Interviewer: The target is vitelline membrane outer layer protein 1 homolog from Myida, or possibly one domain of it.

Its sequence is: MLLRYFAYVVSLTLILTCNAQTDARRVTETLRVANGGQYGSWTTDEFCPPHQFAVGYDMKIEPYQGITGDDTTLNAIALVCSDIERQHFGEKAVTSGQGPFGDWKGRVTCNQPIGSAAFLSAFDLEVEGPQGRLDDTAAGWVKFKCTQMDDGSVQDLVKDPGHNTGSWGGWSSFCPRGSAICGLQTRIEPNQGNGDDTALNDVIFYCCALDEGGSVVGK

The starting minibinder, 87 residues long, is: AYEYKRKGNVIYLRIDVPNPDRPDGRDDVVAASIELDDDGEVVDTQPWVEDDDGNNKSKGFSPARRARIAAAILEVLPKVKAEIAAQ

Co-folded model of the target and the binder:
């Protein structure tokens, strides 16, 4: 019994351990923006499943206290993942560290779901700067660019921005050709019990190579 | 309960996995990517656990949770492979 259990556990562990060593995505670039906040700790990274890339995103948004202002606080970002051939099958959202407050605003995805792949390829972050004790440095909103893999055309992917008290930092670099956003890591200021809301202060996105062959549609 | 779809060399699984540590009594909803080689042997397995908002994480699991997920995949994958081969 114990020997049989040990053999079962060893076999299962070997399978998962081997796969964990090969799970790492090959990151071709890390996208950053200049206006990210300095507070908080970087949380664990998270990636789309193998051979999948971000086709869209969602935001967890906390309205300003009192809900009379235009300010918002970004608490989390999720990437909507799909494969290059069939963007909508098994679409799963992945997220890194999160703040506990706010509501998810709803997923938005790049256009061109049939016959053509489009993935997230750059981002911009809206950050409210330090303005005394009422505002910590925190992100309020995020937006992305979609790149169409077959012709390289670029479109903005924006959920209606509802606030006008922060400033956009400017677009990140694009993922290199032949790659697309496939993962993220967030910087979260944890709730301290008596302080202001927990906030997402900064984010980086990872680009992963599309498959061999150099095709804009290949794996 | 499980669902699956194959895309090239990857099988995507969705499995309900019992988790006695959940206070709400619900199963974990687990998504897994199973990468196969040309001989049909597993070369990569990565699971995610879905939260109540439909968002997934692949890290930070207790050893017990990892063991339950691994056991569920081990039980389901041969059935899925057999179903695919019968097509």

Where do they meet?

Designer: At a target strand and the loops around it. The binder's fifth strand pairs backbone to backbone with target A93 and T95, while other binder residues reach target D45, E46, P49, P50, F89 and W104. All the structures and binding effects here are computed, not measured.

Interviewer: Is the first swap in the binder, Y12H, favourable for binding?

Designer: No, it is predicted to be unfavourable. Y12, on the second strand, only grazes target P50, Q52 and F89, yet with histidine the binder has no reliable placement. The larger, less polar tyrosine may suit that proline and phenylalanine better. The starting design remains the current lead.

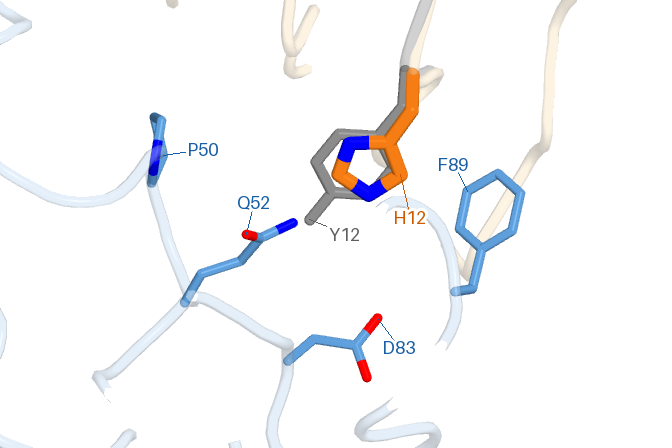
Y12H near target P50, Q52, D83 and F89, with the old side chain gray, the new one orange and target residues blue. These views use one predicted model apiece and draw its polar contacts as dashes; a bond that most other predictions lack is treated as absent in the text.

Interviewer: Is binding lower or higher after D44E with N55H?

Designer: Lower, by prediction. Binder D44 makes no lasting contact, while N55, on the fifth strand, rests against target T95 and W104. A histidine ring may fit poorly there, but the candidate's pose is uncertain and either swap could be responsible.

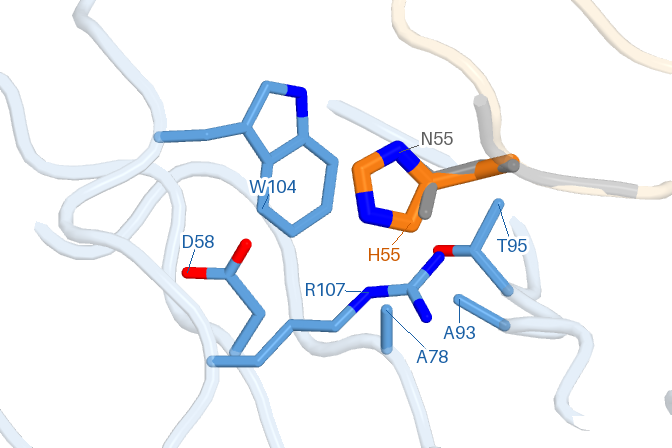
N55H with target D58, A78, A93, T95, W104 and R107.

Interviewer: What affinity change is expected for D51S?

Designer: A predicted decrease. D51, on the fourth strand, just brushes target Q98, and the serine version finds no convincing pose. Serine is shorter and uncharged, but so faint a contact doesn't explain the loss.

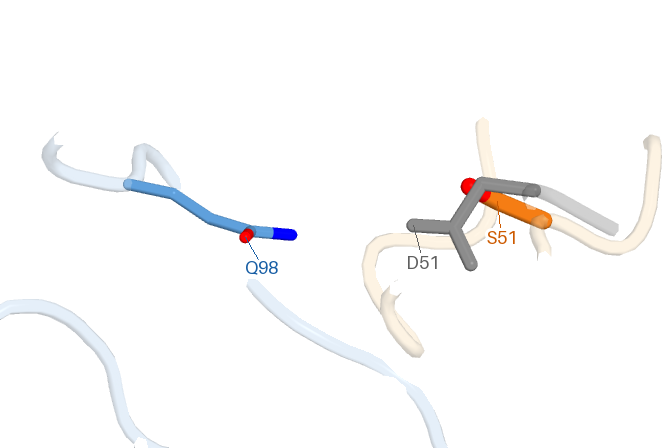
D51S beside target Q98.

Interviewer: Is binding gained or reduced with D53K and L74E?

Designer: Predicted binding is reduced. The binder's loop residue D53 lies against target W104 and hydrogen-bonds to it, while L74, in the helix, has no regular target contact. Lysine cannot accept a hydrogen bond as aspartate does, which may matter, though two swaps and an unclear pose leave the cause open.

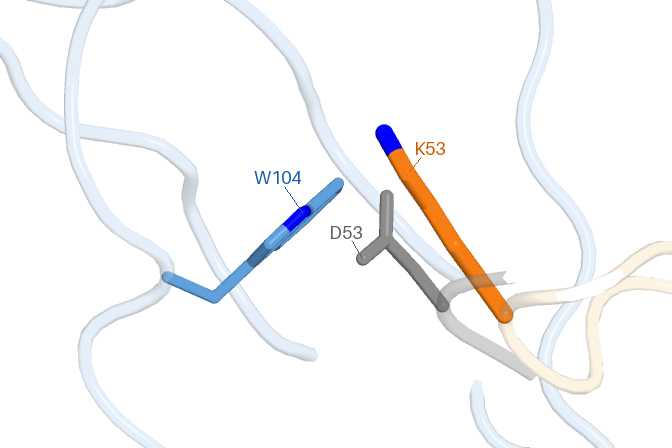
D53K beside target W104.

Interviewer: Would S58A with K59L be a favourable change?

Designer: No, the prediction is unfavourable. In the current lead, these loop residues hold an acidic stretch: S58 hydrogen-bonds to target E46 through both backbone and side chain, and K59 forms a salt bridge with target D45 and bonds to its backbone. Alanine and leucine side chains can do none of that, which plausibly explains why no clear pose emerges.

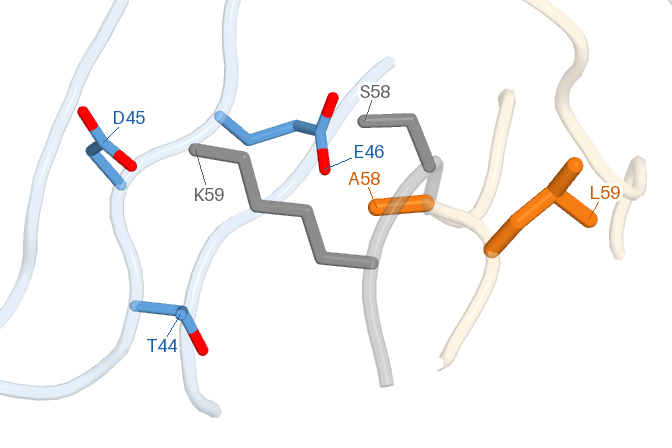
S58A and K59L with target T44, D45 and E46.

Interviewer: Does binding come out lower or higher with D44T and T45K?

Designer: It is computed to be lower. Both sit on the fourth strand, where D44 has no steady partner and T45 skims target I15 and N19. The pair makes the strand more positive and could put a charge beside hydrophobic I15, but there is no dependable pose to confirm that.

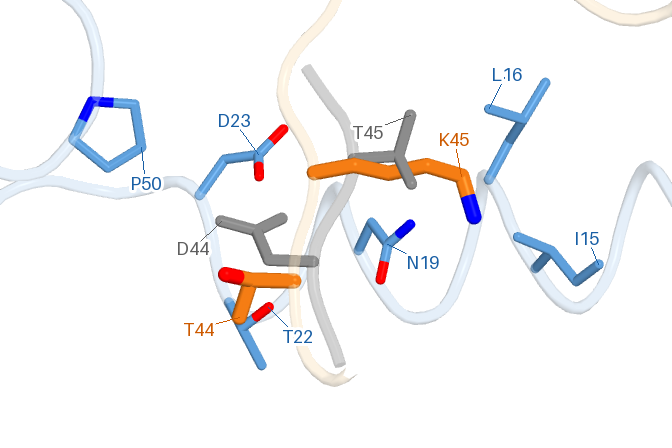
D44T and T45K with target I15, L16, N19, T22, D23 and P50.

Interviewer: What is the expected affinity change for T45L with N56Y?

Designer: An increase is predicted, and this candidate becomes the current lead. L45 packs against target I15, which threonine hardly reaches. Y56 keeps the backbone pairing with target A93 and T95, trading asparagine's side-chain bond to A93 for packing on target K92. Elsewhere, binder Q46 and N55 gain packing on target P50 and A93, while binder S33 and K57 lose theirs on P50 and T95. Added nonpolar contact probably helps, though neither swap can take the credit alone.

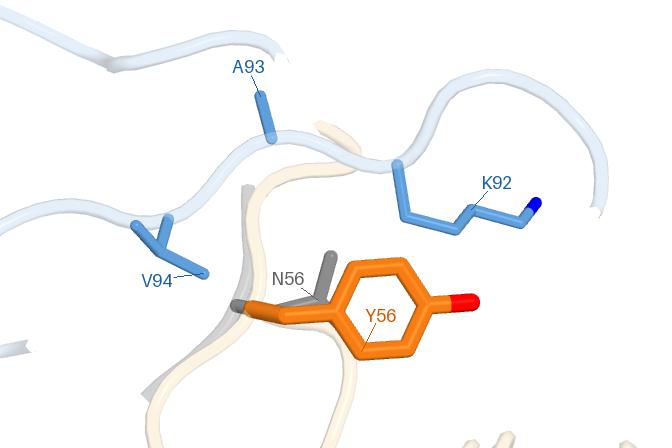
N56Y with target K92, A93 and V94.

Interviewer: Do E35Y and R66E together gain binding or reduce it?

Designer: They reduce predicted binding sharply. Binder E35, on the third strand, lightly touches target H51, and R66, in the helix, grazes target L16 and N19. The candidate cannot be placed with confidence, and those marginal contacts don't account for so large a drop.

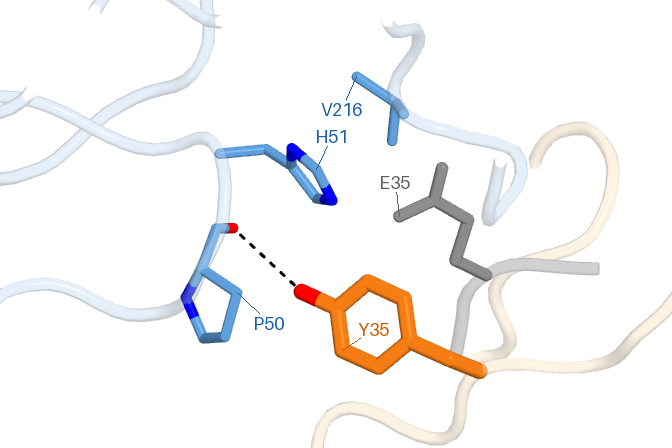
E35Y with target P50, H51 and V216.

Interviewer: Is R14E with K57D favourable?

Designer: No, it is modelled as strongly unfavourable. In the current lead, R14 leans on target F89, and K57 hydrogen-bonds to target T95 and the backbone of S96. With both charges reversed, the pose is unresolved. Aspartate lacks lysine's reach and its hydrogen-bond donor, a possible cause that this pair cannot isolate.

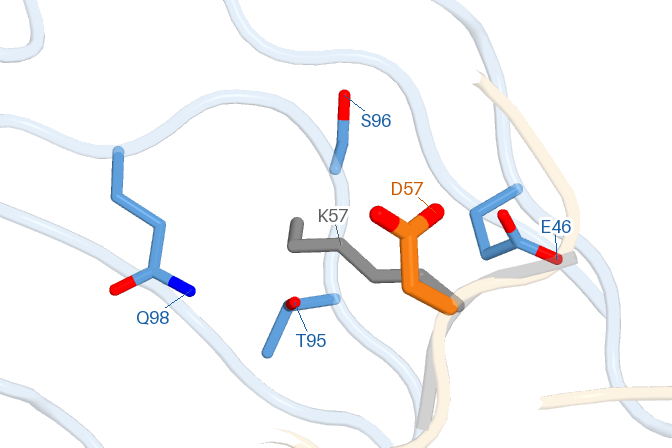
K57D with target E46, T95, S96 and Q98.

Interviewer: Is binding lower or higher after R66Y?

Designer: Neither; the prediction is essentially the same. Tyrosine settles against target I15, replacing arginine's glancing contacts with L16 and N19. Meanwhile, binder S33 takes over from Q46 against target P50. The new packing brings no evident benefit, so the swap isn't kept.

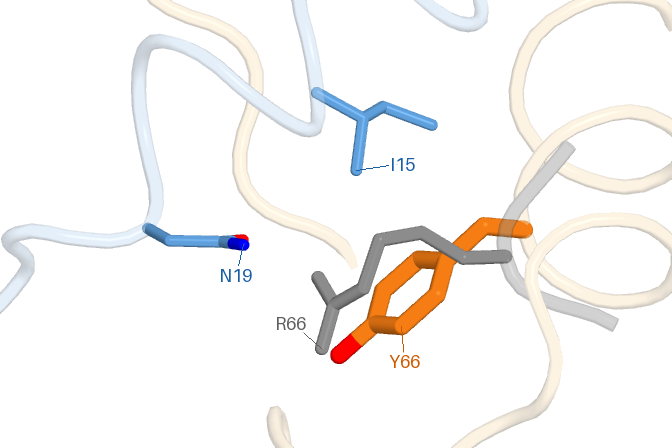
R66Y with target I15 and N19.

Interviewer: How is affinity expected to change with S33Y and S58Q?

Designer: A large increase is predicted, making this the current lead. On the third strand, S33 scarcely reaches target P49 and P50, whereas Y33 packs against P50 and H51. Aromatic side chains often sit well on such rings. Q58 keeps the backbone bond to target E46 but loses serine's side-chain bond.

The binder also shifts. Its W48 gains a hydrogen bond to the backbone of target F47, and its K57 engages target T44 and E46 while leaving S96. Binder L45 and N55 lose their packing on target I15 and A93. The tyrosine is a tempting explanation, but the gain belongs to the pair.

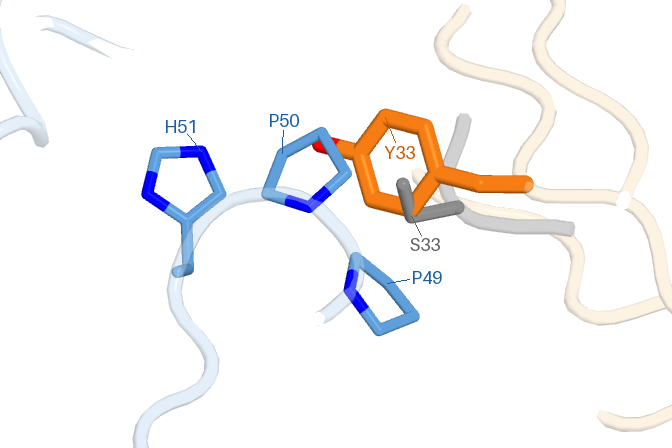
S33Y with target P49, P50 and H51.

Interviewer: Is binding gained or reduced with R14D?

Designer: Gained, in the prediction, so the current lead now carries D14. Before the swap, R14 on the second strand no longer has a steady partner. Aspartate forms a salt bridge with target K92 as the pose adjusts, so an acid appears to complement that lysine. This also hints that K57D is the trouble in the earlier pair with R14E, although glutamate and aspartate need not behave alike.

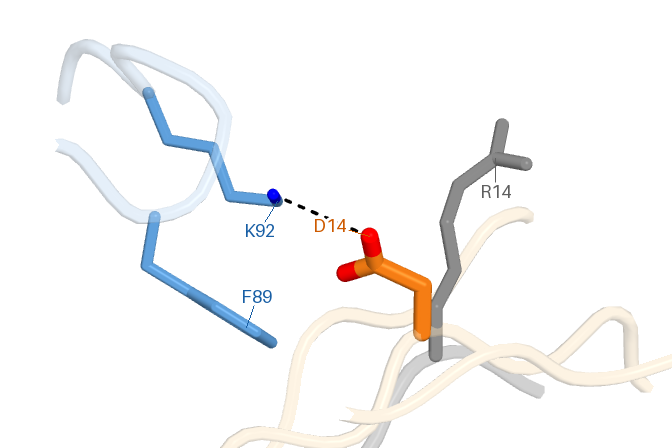
R14D with target F89 and K92.

Interviewer: Does K57N count as a favourable change?

Designer: No, it is predicted to be very unfavourable. K57 hydrogen-bonds to target T44, lies along E46 and T95, and forms a salt bridge with E46. Asparagine holds no steady contact, the binder moves, and its Y33 comes off target H51. Lysine's length and positive charge probably suit this acidic spot.

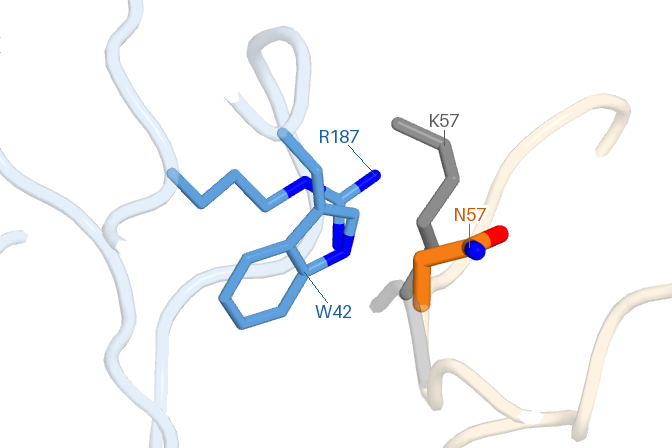
K57N with target W42 and R187.

Interviewer: With P47F and R66Q, is binding lower or higher?

Designer: Neither, as computed binding stays about level. On the fourth strand, P47 has no stable contact, and phenylalanine only brushes target N19. Binder position 66 grazes N19 with either side chain. Both seem peripheral, and the current lead stands.

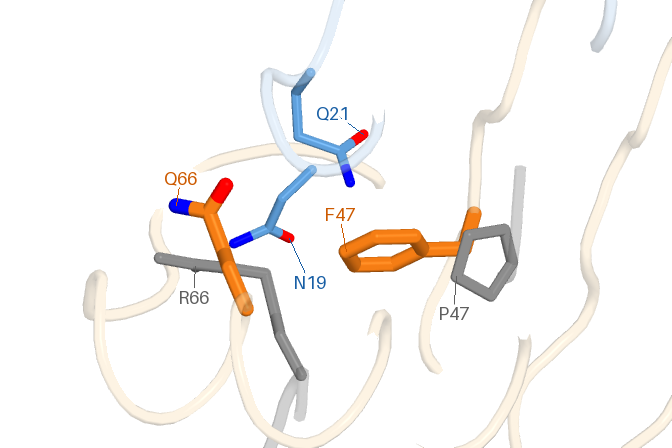
P47F and R66Q with target N19 and Q21.

Interviewer: What affinity change is expected from Y33N with Y56E?

Designer: A steep predicted decrease. The binder gives up the ring against target P50 and H51 and the ring against target K92, and no trustworthy pose remains. Glutamate could in principle pair with K92, but that possibility doesn't rescue the candidate. Lost packing is a likely cause, with each swap's share unknown.

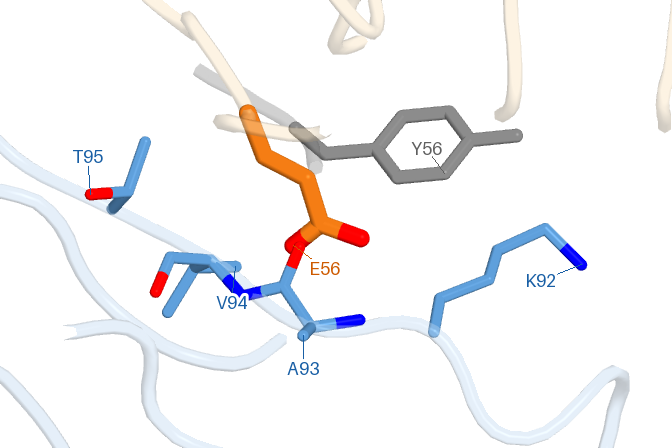
Y56E with target K92, A93, V94 and T95.

Interviewer: Is binding gained or reduced by Y12W with A31H?

Designer: Neither; it is predicted to be about unchanged. W12 keeps tyrosine's contact with target F89 and adds P49 and H88. H31 lies against target K92, as alanine does, and adds a hydrogen bond to H88. The pose shifts, bringing binder D14, W48 and N55 against target F89, P50 and A93, respectively. The contacts don't reveal why this yields no gain, and neither swap is carried forward.

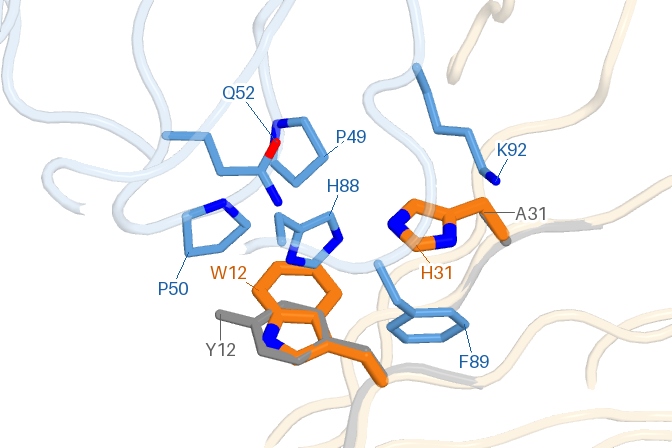
Y12W and A31H with target P49, P50, Q52, H88, F89 and K92.

Interviewer: Is D14A favourable for binding?

Designer: No, it is computed to be highly unfavourable. Alanine cannot form the salt bridge with target K92, and the binder's placement becomes uncertain. Aspartate outperforms both arginine and alanine as single swaps, which supports the value of that charge pair.

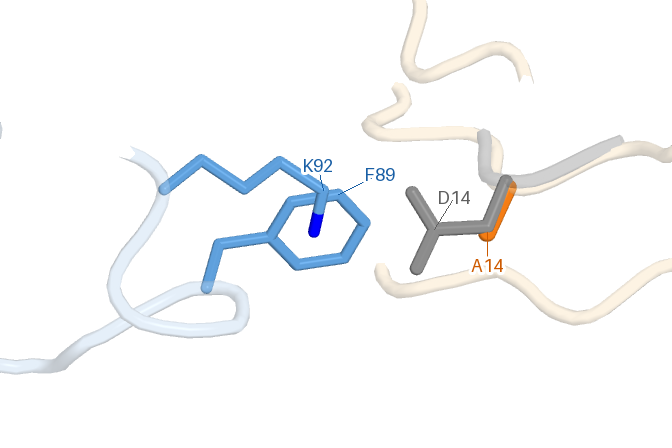
D14A with target F89 and K92.

Interviewer: Which candidate ranks best overall?

Designer: The one carrying R14D, S33Y, T45L, N56Y and S58Q. It is predicted to bind far better than the start, with a confidently modelled interface.

Its sequence is: AYEYKRKGNVIYLDIDVPNPDRPDGRDDVVAAYIELDDDGEVVDLQPWVEDDDGNYKQKGFSPARRARIAAAILEVLPKVKAEIAAQ

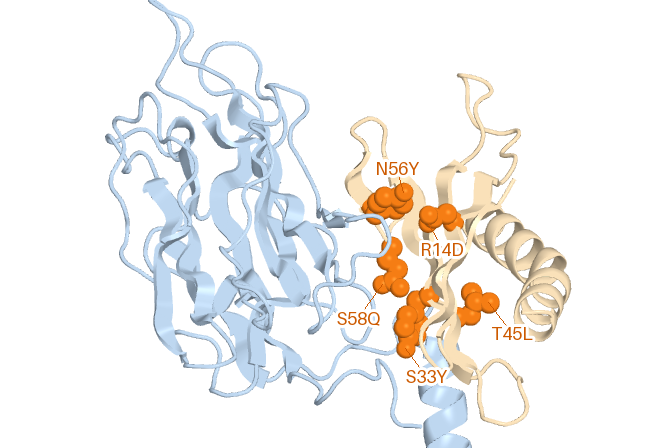
The whole final complex, with the target pale blue, the binder pale orange and side chains that differ from the start as orange spheres.

Interviewer: So what does this target want from a binder?

Designer: The predictions favor a strand that pairs with target A93 and T95 through the backbone of binder position 56, supported by matching charges. The clearest cases are aspartate at 14 for target K92 and lysine at 57 for target T44 and E46. Tyrosines at 33 and 56 are favored for packing on target P50, H51 and K92, as is lysine at 59 for target D45, though that evidence comes from paired swaps.

Around these, the best candidate keeps binder Y12 on target F89, D51 on Q98, D53 on W104 and N55 on T95. Its W48 meets target F47 and P49, and its K7 bridges to target D83 and E85, but no swap tests those two.

The predictions argue against removing the charges at 14 and 57, replacing the interface tyrosines with smaller polar residues, or giving up the aspartates at 51 and 53. Extra contacts from larger rings at 12, 31, 47 or 66 bring no predicted advantage in these candidates.